# Side-chain changes in a nanobody modelled against Spt4

The target was the transcription elongation factor Spt4 from a Thermoprotei archaeon. The site spanned its N-terminal tail, a short helix, several strands and neighbouring loops, offering aromatic and aliphatic side chains alongside exposed backbone.

Target sequence: MPRREPLSSFLACRRCKALFSVPQKSEEPIRCPYCGSTDVSDDWEGLVIIADVNSLIAQRLNIKRPGYYAIKVR

Starting nanobody: QVQLQESGGGLVQAGGSLRLSCAVSGITFSLSDFYWYRQAPGKQRELVAIILMGDVTRYADSAKGRFTISRDNTKNTVYLQMDNLKPEDTAVYYCNAIYVLTSYWGQGTQVTVSS

Predicted structure:
């Protein structure tokens, strides 16, 4: 049977707002996979999923790549 | 019911190649991020490769230049091509999907690389 686990931690990039799954403990600094920034936060709220970068919402938010994004990152 | 089914593991000699597959159902494949992890006995699970929405890929240092993650949206399948395999690549490999902030895991497929 397939396994489903509880939601693991997600980080948001303070620079580009991308949300990404946090891998298990690592000796390396955590970087945003989209922009490379190490300025990431677990204190975020709101989810926007962008499938079409030409959509009005993507253009309004200046989002240039499909993906998961936080509305607010602290 | 969400299902992630890994396949393609097995026994291979060092220097050989394997392609792992992860067949996905029960979630919207094109709106998901996919990760390959591996875990050797007595070690922590470690990230191997990432393919995000928009086909952004990233690799762990141990995988760069040897492994390639890809996906086929028409078959709802994620792949990990593993070339130039080494004994230290021996592990159970897990497919992980992130869909709408929920993490789903497969059961894993064993990869064993003999010297």
């Amino acid at each position: 049977m397939p396994r489903r686990e509880p939601l693991s931690s997600f980080l948001a990039c303070r620079r580009c707002k991308a949300l990404f799954s946090v891998p298990q403990k690592s000796e390396e600094p955590i970087r945003c996979p989209y922009c490379g920034s190490t300025d990431v936060s677990d204190d975020w709220e709101g989810l926007v999923i962008i499938a079409d970068v030409n959509s009005l919402i993507a253009q309004r938010l200046n989002i240039k790549r499909p993906g998961y994004y936080a509305i607010k990152v602290r | 019911q969400v299902q992630l089914q890994e396949s393609g593991g097995g026994l291979v000699q060092a220097g050989g190649s394997l392609r792992l597959s992860c067949a996905v159902s029960g979630i919207t494949f094109s709106l998901s991020d996919f990760y390959w992890y591996r875990q050797a006995p007595g070690k922590q699970r470690e990230l191997v490769a990432i393919i995000l929405m928009g086909d952004v890929t990233r690799y762990a240092d141990s995988a760069k230049g040897r492994f390639t993650i890809s996906r086929d949206n028409t078959k709802n399948t994620v792949y990990l091509q593993m070339d130039n395999l080494k004994p230290e690549d021996t592990a159970v490999y897990y497919c992980n999907a992130i869909y709408v902030l929920t993490s789903y895991w497969g059961q894993g497929t064993q990869v064993t690389v003999s010297s």

Numbering runs sequentially along each chain, rather than by an antibody scheme. All structures were computed, and every outcome was judged from those models rather than measured.

At the start, the nanobody's CDR1 hydrogen-bonded to target Ser21 and Tyr68, CDR2 covered target Pro33, Tyr34 and the strand around Tyr68, and CDR3 lay against the tail and a hydrophobic patch. This design was the first lead. Every change below was made to the nanobody and compared with the current lead.

## Trial 1: Leu101Gly and Thr102Arg

Together, Leu101Gly and Thr102Arg in CDR3 were predicted to diminish binding greatly. Leu101 had rested against target Leu7, Phe10, Trp44 and Leu47, and Thr102 against target Arg4. The variant could not be placed reliably and was dropped. Losing the hydrophobic side chain and bringing positive charge near Arg4 were both plausible causes.

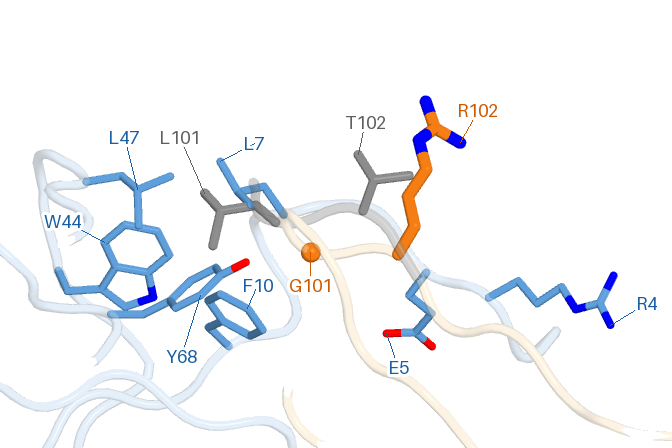
Leu101Gly and Thr102Arg near target Arg4, Leu7, Phe10, Trp44 and Leu47, with old side chains gray, new ones orange and target residues blue. Only one of the repeated predictions is pictured each time, with dashes for its possible hydrogen bonds; the text follows the consensus of the predictions, so the two can differ.

## Trial 2: Ser32Pro

With Ser32Pro in CDR1, computed binding fell sharply. Ser32 had only grazed target Tyr68, yet the variant had no dependable binding position. Proline restricts the backbone and may have distorted the loop beside nanobody Leu31, whose backbone bonded to Tyr68. Serine stayed.

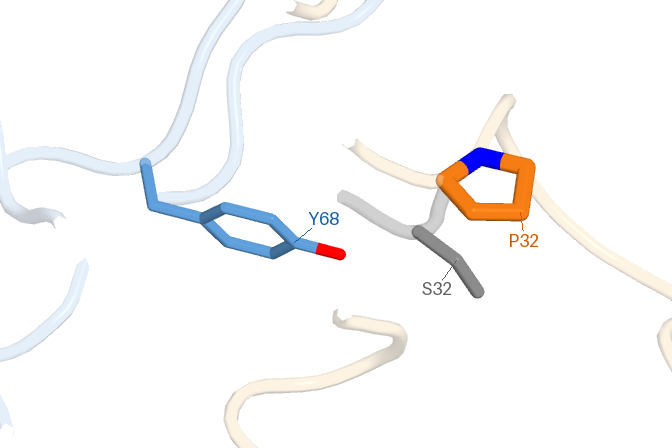
Ser32Pro beside target Tyr68.

## Trial 3: Ser32Arg, Val56Tyr and Tyr104Thr

The combination of Ser32Arg, Val56Tyr and Tyr104Thr was predicted to bind far more weakly. In CDR2, Val56 had leaned on target Tyr34, while Ser32 and CDR3's Tyr104 made only glancing contacts. No trustworthy complex emerged, so the cause remained unclear, and the lead stood.

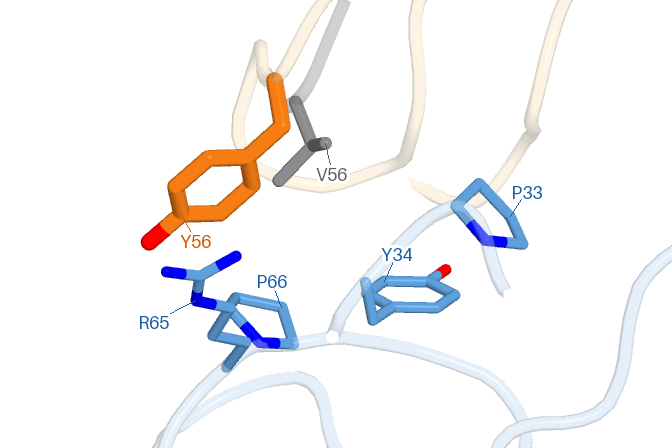
Val56Tyr near target Pro33, Tyr34, Arg65 and Pro66.

## Trial 4: Leu31Gln, Arg58Lys and Thr102Asp

Leu31Gln, Arg58Lys and Thr102Asp were expected to hurt badly as a set. CDR2's Arg58 had lain against target Pro33 and bonded to its backbone, an arrangement lysine might not reproduce. Aspartate could in principle pair with target Arg4, but the model's placement was too uncertain to show this. None was kept.

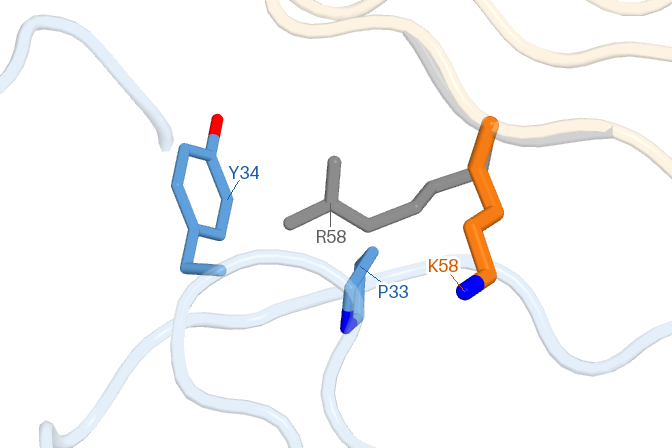
Arg58Lys near target Pro33 and Tyr34, with the variant overlaid on the earlier design's pose.

## Trial 5: Thr102Tyr, Ser103Thr and Tyr104Trp

Computed binding went down with Thr102Tyr, Ser103Thr and Tyr104Trp. These larger CDR3 residues made new contacts with target Arg4, Glu5, Pro6 and Phe10. However, nanobody Leu101 lost its side-chain contact with target Leu7, Phe10 and Trp44, despite gaining a backbone bond to Leu7. The gains along the tail apparently did not repay that loss, and the set was discarded.

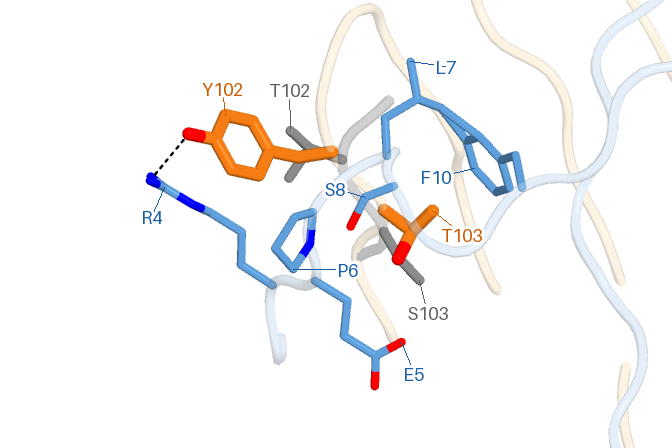
Ser103Thr and Thr102Tyr near target Arg4, Glu5, Pro6 and Phe10.

## Trial 6: Leu31Val and Leu101Ile

A variant carrying Leu31Val and Leu101Ile was predicted to bind more weakly. Val31 kept the backbone bond to target Tyr68. Ile101 still met target Leu7, Phe10 and Leu47 but missed Trp44, perhaps because isoleucine branches closer to the backbone. Nanobody Met53 also lost target Ile49. Both leucines remained.

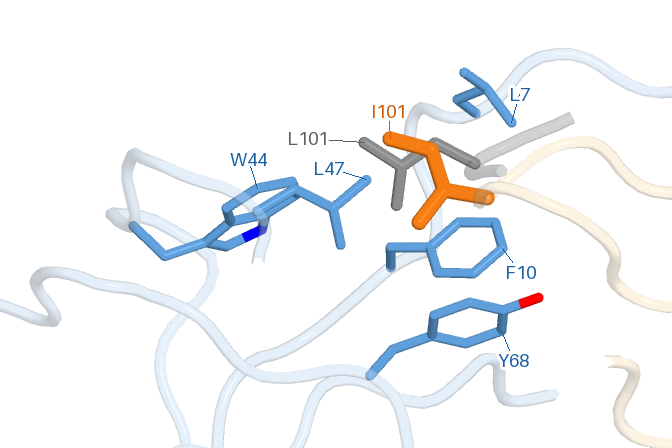
Leu101Ile among target Leu7, Phe10, Trp44 and Leu47.

## Trial 7: Leu31Phe

On its own, Leu31Phe was expected to hurt. The backbone bond to target Tyr68 survived, the ring reached target Ala51, and nanobody Leu101 gained contact with Tyr68. These additions did not explain the decline, and the lead was unchanged.

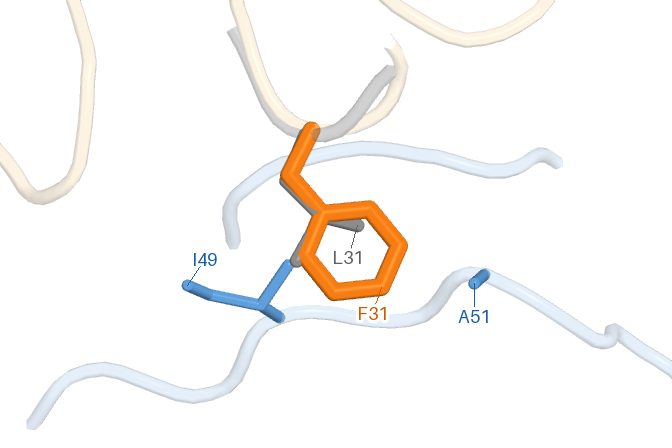
Leu31Phe near target Ile49 and Ala51.

## Trial 8: Ser32Phe

Ser32Phe was predicted to diminish binding and was set aside. The ring found no lasting partner on the target. Nanobody Met53 gained a backbone bond to target Tyr34, while framework Gln107 lost its bond to target Met1. As every replacement tried here had fared worse, the small serine may have suited the loop's shape.

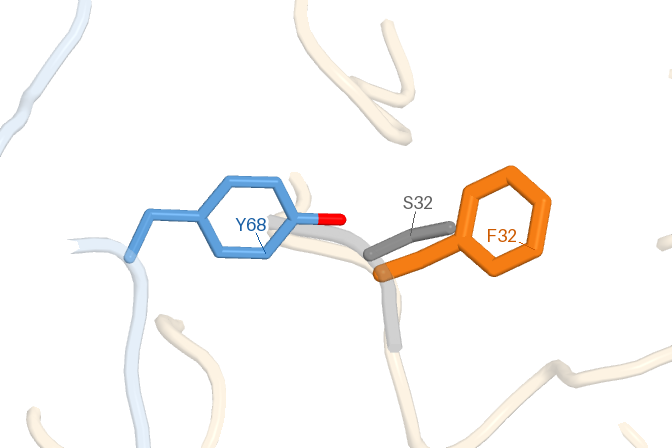
Ser32Phe beside target Tyr68.

## Trial 9: Leu52Trp and Val56Pro

Leu52Trp and Val56Pro, both in CDR2, were predicted to boost binding. Leu52 had touched target Pro33 and Tyr34; the broader tryptophan kept Pro33 and extended to Phe20 and Val22. Pro56 covered both Pro33 and Tyr34, and nanobody Met53 gained a backbone bond to Tyr34. Wider hydrophobic coverage probably outweighed nanobody Arg58's lost hold on Pro33. The pair entered the current lead, with credit shared.

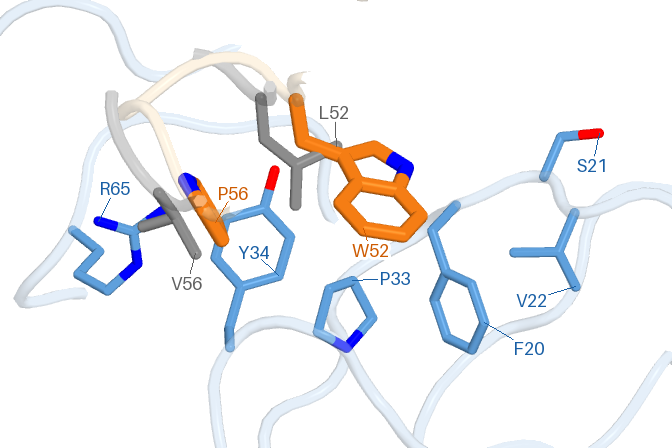
Leu52Trp and Val56Pro near target Phe20, Val22, Pro33 and Tyr34.

## Trial 10: Met53His and Thr102Gly

Met53His with Thr102Gly sent computed binding down. The flexible methionine had spread across target Ile49, Ala51, Pro66, Gly67 and Tyr68. Histidine added a hydrogen bond to target Tyr34 but kept only Tyr68 from that surface. Gly102 let go of target Arg4, and nanobody Val100 lost its backbone bond to Tyr68. New polar contacts seemed a poor exchange, and neither change was retained.

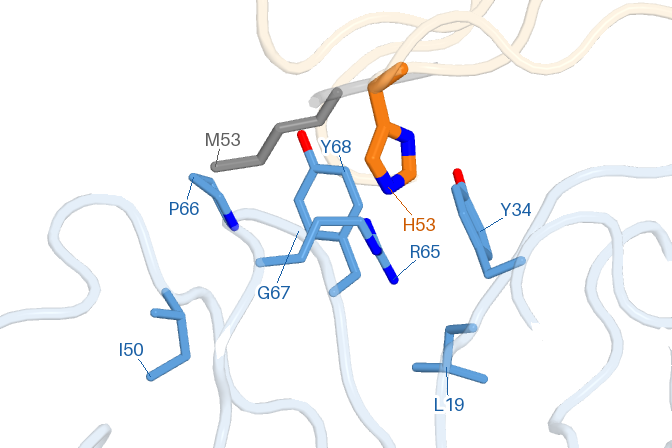
Met53His near target Tyr34, Pro66, Gly67 and Tyr68.

## Trial 11: Arg58Glu and Val100Ile

Much weaker binding was predicted for Arg58Glu with Val100Ile. In the current lead, Arg58 bonded to the backbone of target Arg31. Glutamate, which cannot donate such a bond, made no stable contact, while CDR3's Ile100 preserved the backbone bond to target Tyr68. The charge reversal was a plausible cause but was not isolated. The lead held.

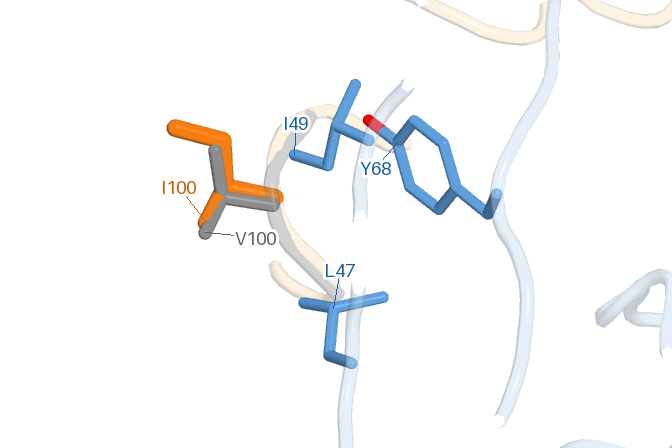
Val100Ile near target Leu47, Ile49 and Tyr68.

## Trial 12: Ile98Gln, Val100Leu and Leu101Phe

The CDR3 changes Ile98Gln, Val100Leu and Leu101Phe gave a design predicted to bind more tightly. Gln98 traded contact with target Phe10 for contact with Ser21 and a hydrogen bond to Ser8. Leu100 kept the backbone bond to target Tyr68. Phe101 settled against target Phe10, Leu47 and Trp44, the last of which Leu101 no longer reached in the current lead, and bonded backbone to backbone with Ser8. An aromatic ring plausibly suited this patch, though all three changes were carried forward together.

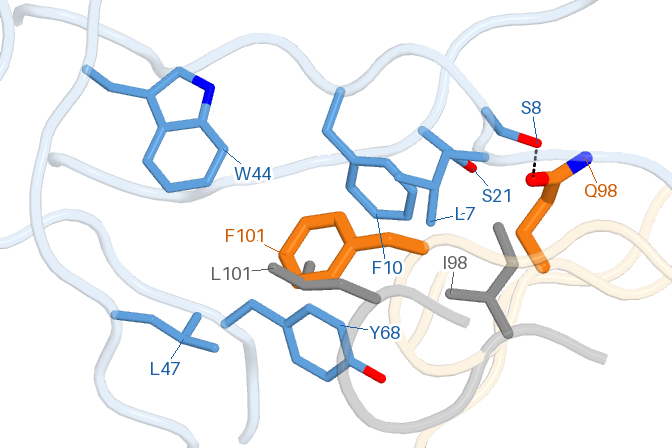
Leu101Phe and Ile98Gln near target Ser8, Phe10, Ser21, Trp44 and Leu47.

## Trial 13: Tyr35Phe, Tyr99Trp and Ser103Asn

Computed binding stayed about level with Tyr35Phe, Tyr99Trp and Ser103Asn. Lacking the hydroxyl, CDR1's Phe35 lost the hydrogen bonds to target Ser21 and Val22 but still touched Pro23. Trp99, like the tyrosine, only brushed target Tyr68. As the nanobody shifted, Asn103 bonded to target Glu5 and the backbone of Arg3. Gains and losses may have cancelled, and the current lead was kept.

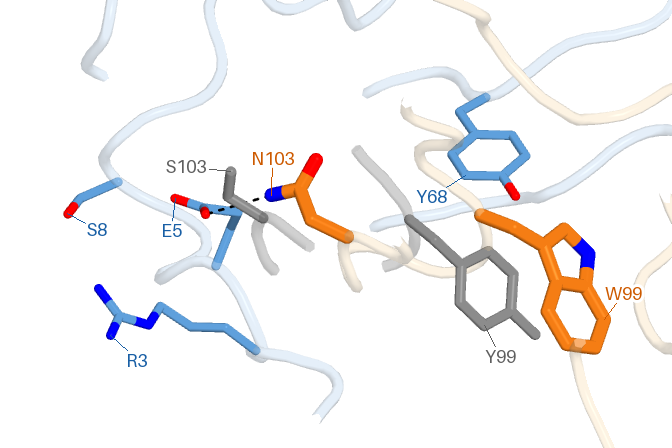
Ser103Asn and Tyr99Trp near target Arg3, Glu5 and Tyr68.

## Trial 14: Asp33Pro, Trp52Phe and Leu100Tyr

Asp33Pro, Trp52Phe and Leu100Tyr were jointly expected to hurt. CDR1's Asp33 and CDR2's Trp52 had both hydrogen-bonded to target Ser21, which their replacements' side chains could not do. The nanobody moved, and its Tyr35 also lost bonds to target Ser21 and Val22. Tyr100 added contact with target Ile49 and Tyr68, apparently too little to compensate. The variant was dropped.

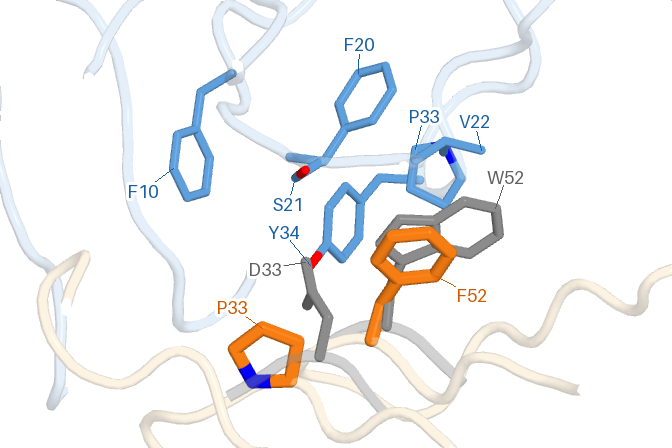
Trp52Phe and Asp33Pro near target Phe20, Ser21, Val22 and Pro33.

## Trial 15: Thr102Val

Computed binding went up with Thr102Val, which swapped a hydroxyl for a methyl. Threonine had rested on target Arg4, whereas valine only skimmed the tail from Pro2 to Glu5. Neighbouring Phe101 gained target Leu7, although nanobody Asp33 and Tyr35 lost bonds to target Ser21. The benefit may have been indirect, through better seating of CDR3. Val102 joined the current lead.

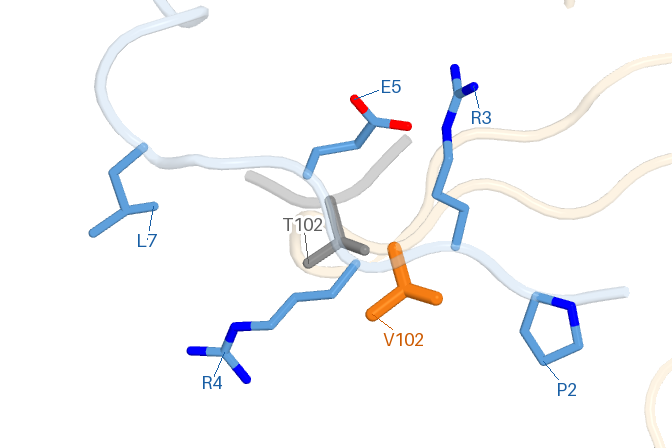
Thr102Val beside target Pro2, Arg3, Arg4, Glu5 and Leu7.

## Trial 16: Leu100Gly

Leu100Gly was predicted to diminish binding severely. The backbone bond to target Tyr68 persisted, so the contacts offered no direct explanation. Glycine may have loosened the loop that presented Phe101. Leucine was retained.

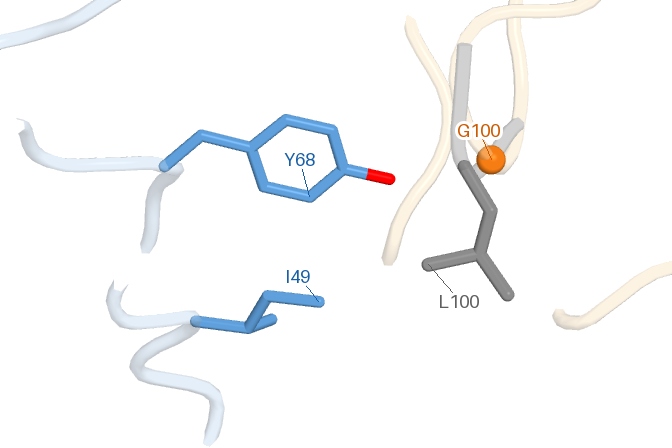
Leu100Gly near target Ile49 and Tyr68.

## The final design and what Spt4 wants

The best design came from trial 15 and carried Leu52Trp, Val56Pro, Ile98Gln, Val100Leu, Leu101Phe and Thr102Val. It was predicted to bind far more tightly than the start, with a confidently modelled interface.

Final nanobody: QVQLQESGGGLVQAGGSLRLSCAVSGITFSLSDFYWYRQAPGKQRELVAIIWMGDPTRYADSAKGRFTISRDNTKNTVYLQMDNLKPEDTAVYYCNAQYLFVSYWGQGTQVTVSS

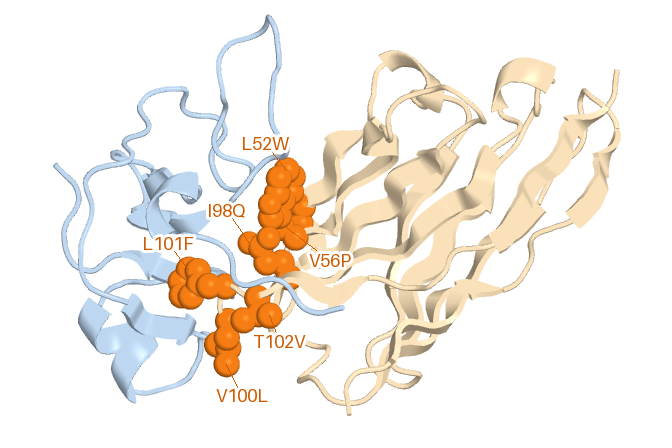
The whole final complex, with the target pale blue, the nanobody pale orange and side chains that differ from the start as orange spheres.

In CDR3, the predictions favored a large hydrophobic side chain at 101, with phenylalanine covering target Leu7, Phe10, Trp44 and Leu47. Around it they favored Gln98 against target Phe10, leucine at 100 and a compact, nonpolar valine at 102. The backbones of nanobody residues 101 and 103 paired with the target's tail, while those of 31 and 100 bonded to target Tyr68.

In CDR2, they favored Trp52 with Pro56 over target Val22, Pro33 and Tyr34, the tryptophan also bonding to the backbone of Ser21. Flexible, nonpolar Met53 suited the target's Pro66 to Tyr68 stretch. In CDR1, Leu31 and the small Ser32 were best left alone.

The clearest changes to avoid, each tested singly, were glycine at 100, proline or phenylalanine at 32, and phenylalanine at 31. Glycine or isoleucine at 101, histidine at 53, replacing Arg58, and charged or bulky residues at 102 were disfavored only in combinations. Added contacts alone did not reliably raise predicted binding.